Scientist: This site on the beta-L-arabinobiosidase HypBA2 of Bifidobacterium longum subsp. longum mixes charges, amides and exposed backbone with a few nonpolar patches. How does an antibody Fv compete with water for such a surface?

The target sequence is: TNVDSASKSTTNVAKDADVTGTTYAEKDTNYPAKNAVDGKTVMESFWGTKGSENKTDTLNIKFKDGKQKIDDIRLYFYQSSSSQTISGYAEPANYKLEYQKDDGTWAPIADQVRTPNYAGANYNRIQFTPVETTTIRVTFTPQAGMAVGVKEIEAYNT

The starting Fv is: VH: QVQLVQSGAEVKKPGASVKVSCKAFGYTFTGHALHWVRQAPGQGLEWVGWIYPNSGNTNYAQKFQGRVTMTRDTSISTAYMELSRLRSDDTAVYYCARVYWGYDAFDIWGQGTMVTVSS VL: DIQMTQSPSSVSASVGDRVTIACRASESISSYLNWYQQRPGKAPQLLIYAASRLQSGVPSRFSGSGSGTDFTLTINSLQPEDFATYYCQQSWTYPYTFGGGTKLEIK

The predicted pose of the binder on its target:
Amino acid sequence: TNVDSASKSTTNVAKDADVTGTTYAEKDTNYPAKNAVDGKTVMESFWGTKGSENKTDTLNIKFKDGKQKIDDIRLYFYQSSSSQTISGYAEPANYKLEYQKDDGTWAPIADQVRTPNYAGANYNRIQFTPVETTTIRVTFTPQAGMAVGVKEIEAYNT
Amino acid sequence: QVQLVQSGAEVKKPGASVKVSCKAFGYTFTGHALHWVRQAPGQGLEWVGWIYPNSGNTNYAQKFQGRVTMTRDTSISTAYMELSRLRSDDTAVYYCARVYWGYDAFDIWGQGTMVTVSS
Amino acid sequence: DIQMTQSPSSVSASVGDRVTIACRASESISSYLNWYQQRPGKAPQLLIYAASRLQSGVPSRFSGSGSGTDFTLTINSLQPEDFATYYCQQSWTYPYTFGGGTKLEIK
């Protein structure tokens, strides 16, 4: 029992990750992809897809310290309010989680338990059968007429 | 046993509306999206849209936007699909199907409801 | 919209044969490809999800492979109950779309 607990970590392995390969990362100078991995969940630090002509956009997260074992992802969405200046953002209609296998191909993360099940306006926790990987990616389908803002993505081994 | 049970066959005239029901058994109704898929006689499968019973949120294929309405009654674990201004090419078996988050595969299907539109 | 092309549209085979059905997407769908079996007069049933994962209760003679745009369903040692129509379906982006189907008939 204690041996299993000793393998757990409170370290967010996605912090300061390489976001190269993110679609629409470098075209929005105000809301770049690095904001999703900077360790800040406050509203002004998010990756934003406003202006994207893509049907979906993918956030690519290559872990700074190489291959990691993870079983817990946390997603924090930005949602525009009527009283704020940053408009046009809402949680996605859905999101798809994948990890990169050793051969470079992608696989869906299996056995997900999502809290909440539907994409929540802010905080989302996704627990799953552990994977060992260097890289995860998340593909977002926006709600009609809206853009997706990701304040932070975190990854843990809990 | 996990099951989706649909209402019976309908015969309608062009211009009318139809409302098909889909009652869920054996799982938490509000925990899974329900999708609607139709199949014209002798043809393949066509996605109509989905409803998430917890929130009532919907997403419809563009082809059906303005003619389809999906609703639910969580107190009786039942989803509904209403299709209006029916025409002969709406003749099809209409299925409800449960989706599991993350993969969006249709893991449980209702038995289907035949809707025939003829003059 | 992502178009799904299945081939062949029909295949005639004998009990014990190995059958392979192909499905091609018009653009990458990663591994978000599901396979269904539909017996005459019945609703479809899920066989394979996420390209290669076998649904609970489905016999091990069924397998799936592929990623990106090209996918395959394989039935090893065909059984009498396998004569049905098979559909692939992408679940990558809305609208979700299905292949045109492959009808498997007894020779």

Colleague: It has to replace lost water contacts with packing and hydrogen bonds. All structures and binding effects here are computed predictions, not measurements. Numbering is sequential along each chain. Binder residues carry VH or VL, and unlabelled residues are the target's.

Scientist: The first step is VH G102E + VL Y32E. VH Gly102 grazes Gln112 and Arg114, while VL Tyr32 lies against Lys96, Glu98 and Pro108 and hydrogen-bonds to the Leu97 backbone. Does association weaken or strengthen?

Colleague: It is predicted to weaken greatly, so the start remains the incumbent, our best design so far. No reliable pose emerges. Replacing a ring with a negative charge near Glu98 is a plausible cause, but neither mutation is isolated.

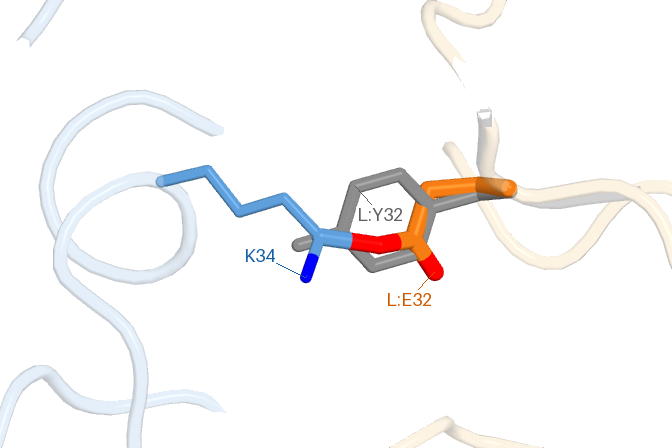
VL Y32E near target Lys34, with the old binder overlaid on the new pose, the old side chain gray, the new orange and target residues blue. Only one of the repeated predictions is pictured each time, with dashes for its possible hydrogen bonds; only those that persist from model to model count as bonds in the text.

Scientist: Take VH Y52N + VL S28E. VH Tyr52 rests on Tyr118, and VL Ser28 has no lasting contact. How would this fare against the incumbent?

Colleague: Likely better, and both mutations are kept. VH Asn52 still meets Tyr118, VH Asn54 joins it, and VH Asn57 touches and hydrogen-bonds to Gln143. VL Glu28 finds no steady partner. The smaller residue may let its loop settle closer, though credit belongs to the pair.

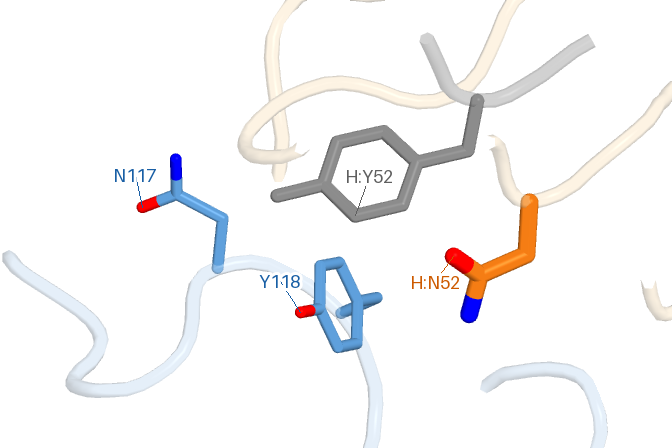
VH Y52N with target Asn117 and Tyr118.

Scientist: VH H32T + VL Y32E replaces a histidine brushing Asn117 and the tyrosine covering Lys96, Glu98 and Pro108. Would you expect it to destabilise the complex?

Colleague: Yes, severely in the prediction, so the incumbent stays. Again there is no trustworthy pose. Both failures share VL Y32E, which strengthens the suspicion that an acid cannot replace this ring.

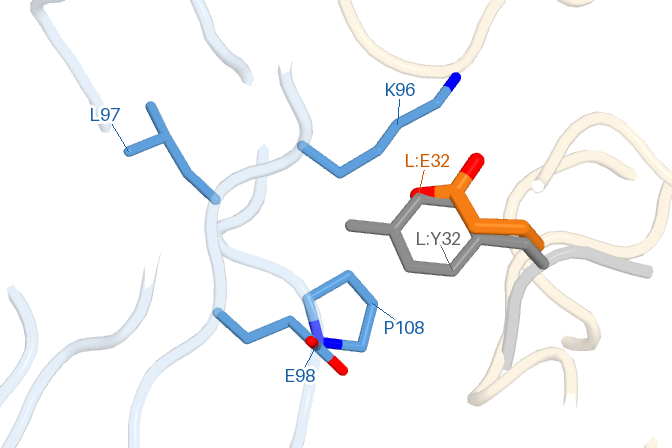
VL Y32E with target Lys96, Leu97, Glu98 and Pro108.

Scientist: VH G102A alone adds a methyl where glycine skims Gln112 and Arg114. Does the grip loosen or tighten?

Colleague: The predicted grip is essentially unchanged, and glycine stays. VH Ala102 packs against Gln112 and nearby residues gain polar contacts, but others go, including the backbone hydrogen bond from VL Trp92 to Lys96. Gains and losses may cancel.

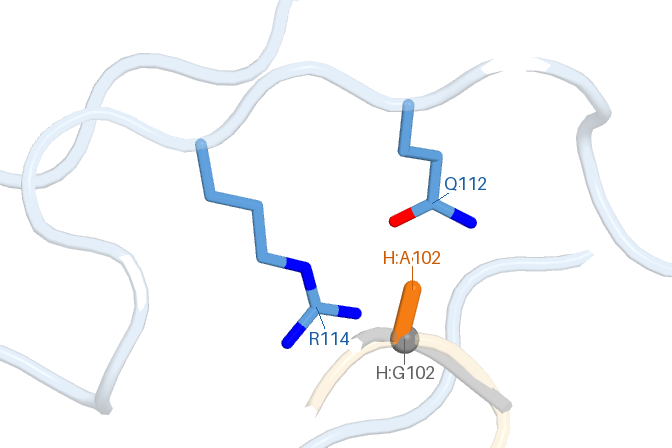
VH G102A with target Gln112 and Arg114.

Scientist: In VL E28S + VL A50Y, neither old residue steadily touches the target. Is association weaker or stronger?

Colleague: Much weaker, as modelled, so neither is kept. VL Tyr50 hydrogen-bonds to Glu98 and meets Ala107 and Pro108, while packing is lost between VL Arg53 and Ala110 and between VH Asn57 and Gln143. The ring may crowd the interface, but these contacts hardly explain so large a drop.

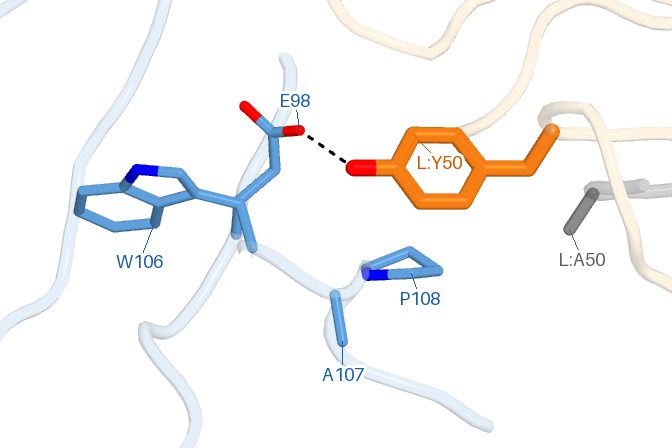
VL A50Y with target Glu98, Trp106, Ala107 and Pro108.

Scientist: VH Trp101 leans on Asn117, and VH Gly102 just reaches Gln112 and Arg114. How would a binder carrying VH W101Y + VH G102A compare?

Colleague: Likely slightly better, and it becomes the incumbent. VH Tyr101 contacts both Asn117 and Tyr118, and VH Ala102 sits against Gln112. Alanine alone is neutral, so the gain may come from the tyrosine or the combination.

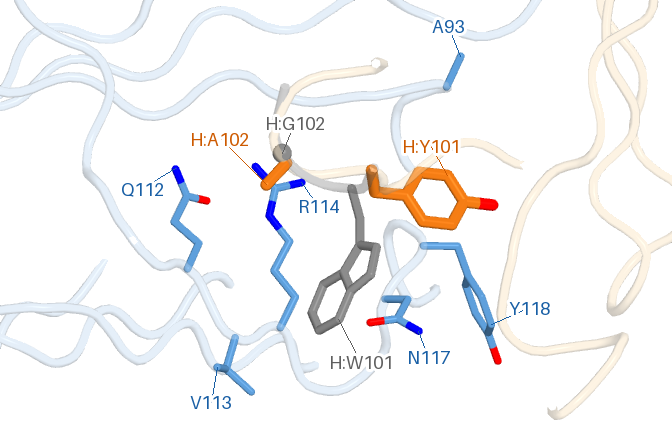
VH W101Y + VH G102A with target Gln112, Arg114, Asn117 and Tyr118.

Scientist: Next is VH Y100W + VL E28S + VL T93I. The tyrosine grazes Gln112, the glutamate has no steady partner, and the threonine brushes Lys55 and Thr56. Is the complex destabilised?

Colleague: No, predicted stability is about the same, and the incumbent stands. Both larger side chains still make only glancing contact, so their bulk apparently adds little. The backbone hydrogen bonds from VL Trp92 to Lys96 and VL Tyr94 to Lys55 are lost.

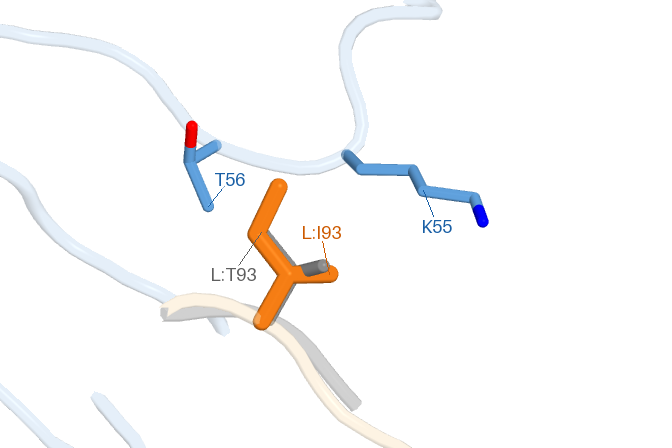
VL T93I with target Lys55 and Thr56.

Scientist: Among the residues replaced in VH A33S + VH A102G + VL E28S, only VH Ala102 has a steady contact, with Gln112. What happens to the grip?

Colleague: The computed grip hardly changes, and none is adopted. Glycine goes back to skimming Gln112 and Arg114, while VL Tyr32 gains a hydrogen bond to the Leu97 backbone. The methyl's packing seems to matter little.

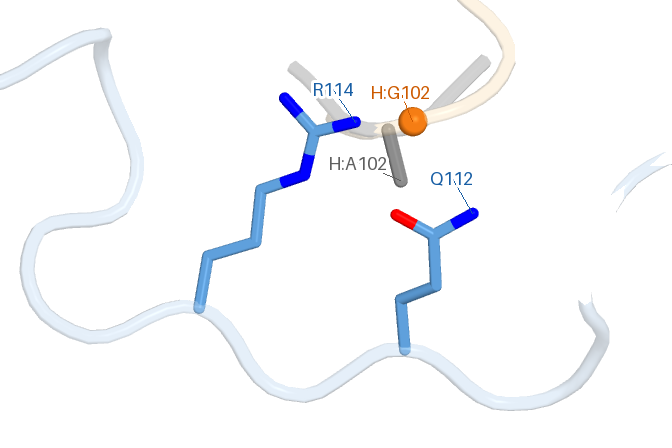
VH A102G with target Gln112 and Arg114.

Scientist: What about just VH A102G + VL E28S, removing the methyl on Gln112 and the unpartnered glutamate? Does association weaken or strengthen?

Colleague: Neither, by prediction, so the incumbent holds. Glycine again touches lightly. VH Asn57 loses its hydrogen bond to Gln143, and VL Arg53 its salt bridge to Asp111. Such polar contacts may be worth little more than the water they displace.

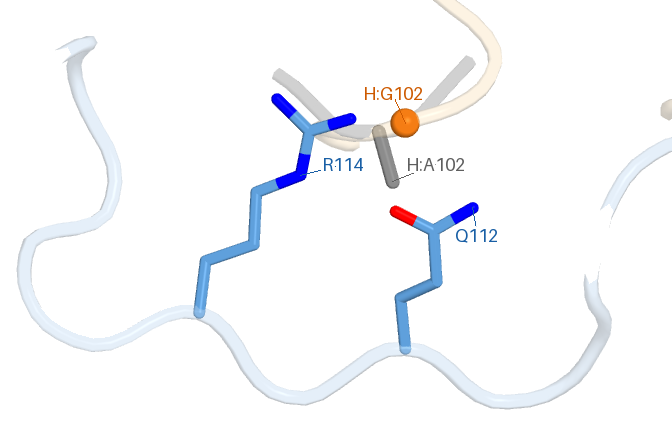
VH A102G beside target Gln112 and Arg114.

Scientist: VH Y101W + VL E28S swaps the ring on Asn117 and Tyr118 and drops that same glutamate. How would it fare?

Colleague: Likely on par with the incumbent, which stays. VH Trp101 covers the same two residues, and VL Trp92 gains contact with Glu98. Either ring seems to serve, which cautions against crediting the earlier gain to tyrosine alone.

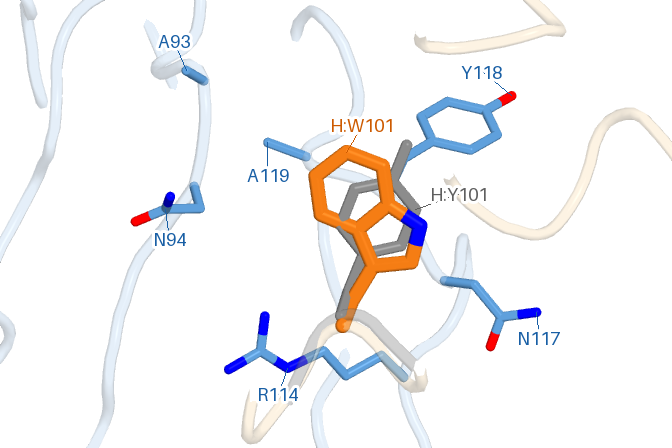
VH Y101W with target Ala93, Arg114, Asn117 and Tyr118.

Scientist: VH His32 now hydrogen-bonds to Asn117, and VL Thr93 lightly touches Lys55 and Thr56. Would VH H32Y + VL T93Y destabilise the complex?

Colleague: No, modelled stability stays level, and the pair is set aside. VL Tyr93 lies against Lys55, Thr56 and Thr141, and VH Tyr100 and VH Tyr103 gain contacts. However, VH Tyr32 only grazes Asn117 and VL Tyr94 loses its bond to Lys55, perhaps an even trade.

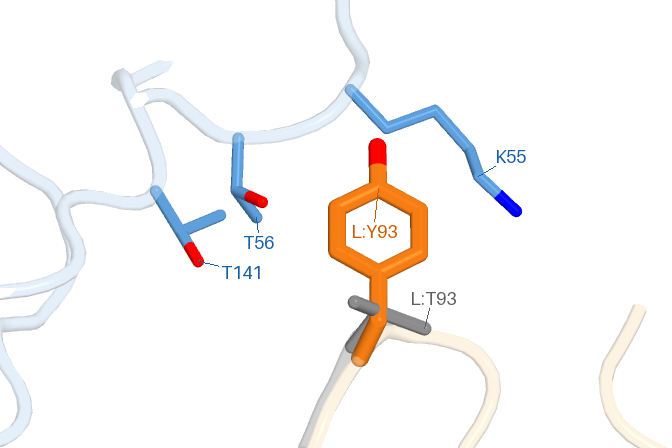
VL T93Y with target Lys55, Thr56 and Thr141.

Scientist: Consider H32Y + A33F + S55R + Y101H, all in VH. The histidine bonds to Asn117, the alanine and serine lack steady contacts, and the tyrosine covers Asn117 and Tyr118. Is the grip weaker or stronger?

Colleague: Slightly stronger in the prediction, and all four are carried forward. VH Tyr32 rests on Asn117, VH Phe33 on Tyr118, and VH His101 on both, while VH Arg55 forms a salt bridge with Glu91. Surrounding that target loop with rings and pairing a charge may outweigh the lost packing of VH Asn54 on Tyr118, but no single mutation can be credited.

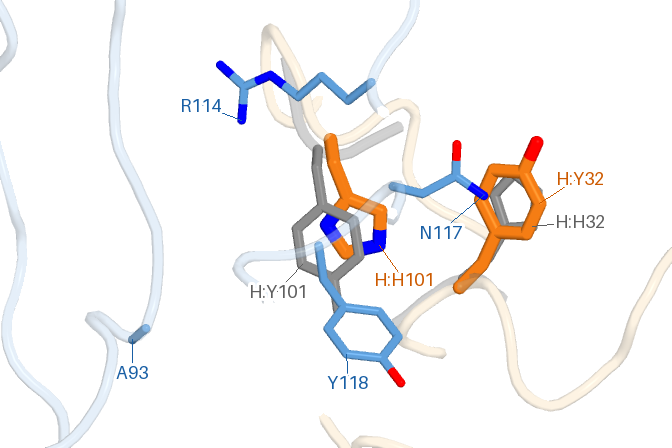
VH Y101H + VH H32Y with target Ala93, Arg114, Asn117 and Tyr118.

Scientist: VH Y100N removes a ring that scarcely reaches Asp111 and Gln112. Does that weaken or strengthen association?

Colleague: It is expected to do neither, so tyrosine stays. VH Asn100 makes no lasting contact, and a few contacts come and go elsewhere. The ring probably contributes little directly.

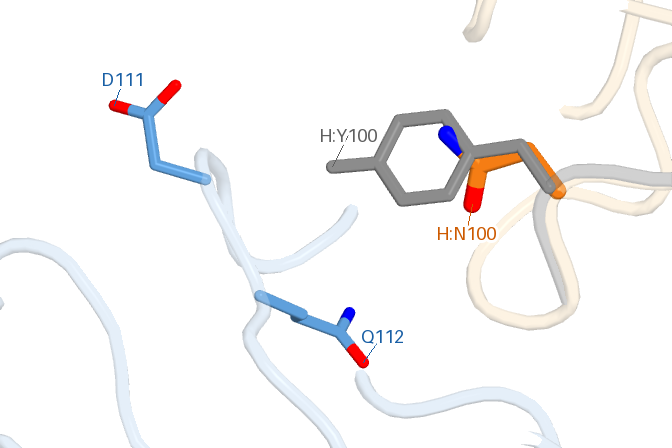
VH Y100N with target Asp111 and Gln112.

Scientist: VH A102H enlarges the side chain resting on Gln112. How would that compare with the incumbent?

Colleague: Likely far worse, so alanine stays. VH His102 presses on Gln112 and Arg114. Around Tyr118, VH Thr30 loses its backbone hydrogen bond and VH Asn52 its packing, although VH Asn54 and VH His101 gain contacts. Since glycine and alanine both fit, histidine may be too bulky.

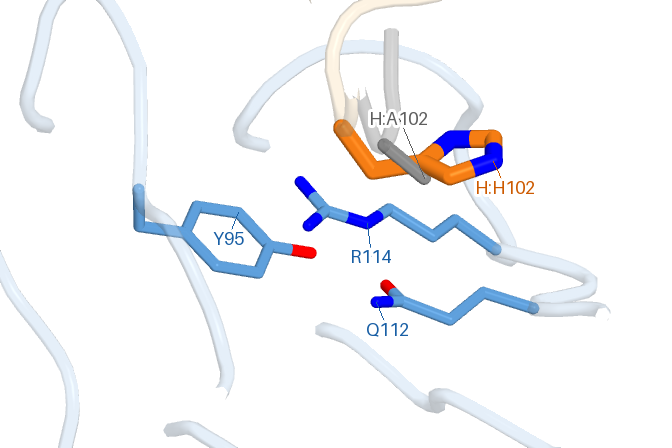
VH A102H with target Tyr95, Gln112 and Arg114.

Scientist: Which design is best overall?

Colleague: The one carrying H32Y + A33F + Y52N + S55R + W101H + G102A in VH and S28E in VL. It is predicted to bind far better than the start, with a confidently modelled interface.

Its sequence is: VH: QVQLVQSGAEVKKPGASVKVSCKAFGYTFTGYFLHWVRQAPGQGLEWVGWINPNRGNTNYAQKFQGRVTMTRDTSISTAYMELSRLRSDDTAVYYCARVYHAYDAFDIWGQGTMVTVSS VL: DIQMTQSPSSVSASVGDRVTIACRASEEISSYLNWYQQRPGKAPQLLIYAASRLQSGVPSRFSGSGSGTDFTLTINSLQPEDFATYYCQQSWTYPYTFGGGTKLEIK

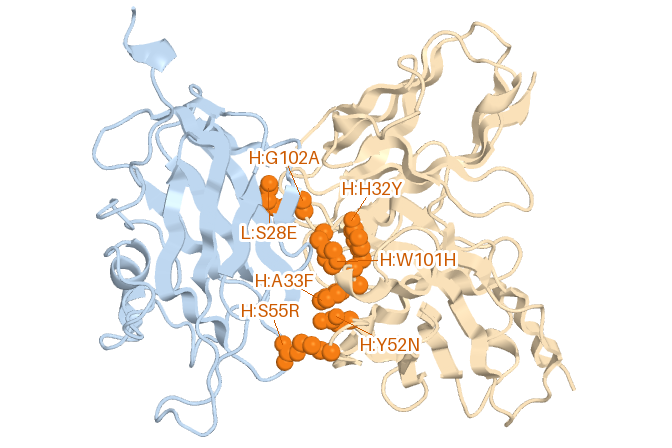
The final complex, with the target pale blue, the binder pale orange and side chains that differ from the start as orange spheres.

Scientist: So what does this target want from a binder?

Colleague: The predictions favor rings on two patches, edged by polar contacts. On one, VL Tyr32 covers Lys96, Glu98 and Pro108, flanked by VL Trp92 on Lys96 and Thr139, VL Tyr94 on Ala93 and Thr141, and VH Tyr103 on Pro108 and nearby backbone. Those three flanking residues are never varied, so their importance is inferred from contacts.

On the other, Asn117 and Tyr118 meet rings at VH 32, 33 and 101 and a compact VH Asn52, with VH Arg55 pairing with Glu91. These arrive in groups, so their individual worth is uncertain.

The predictions also favor glycine or alanine at VH 102. They argue against histidine there, against an acid at VL 32 and, less certainly, against a large ring at VL 50. Extra bulk at VH 100 or VL 93 brings no evident gain, and more contacts alone do not mean better predicted binding.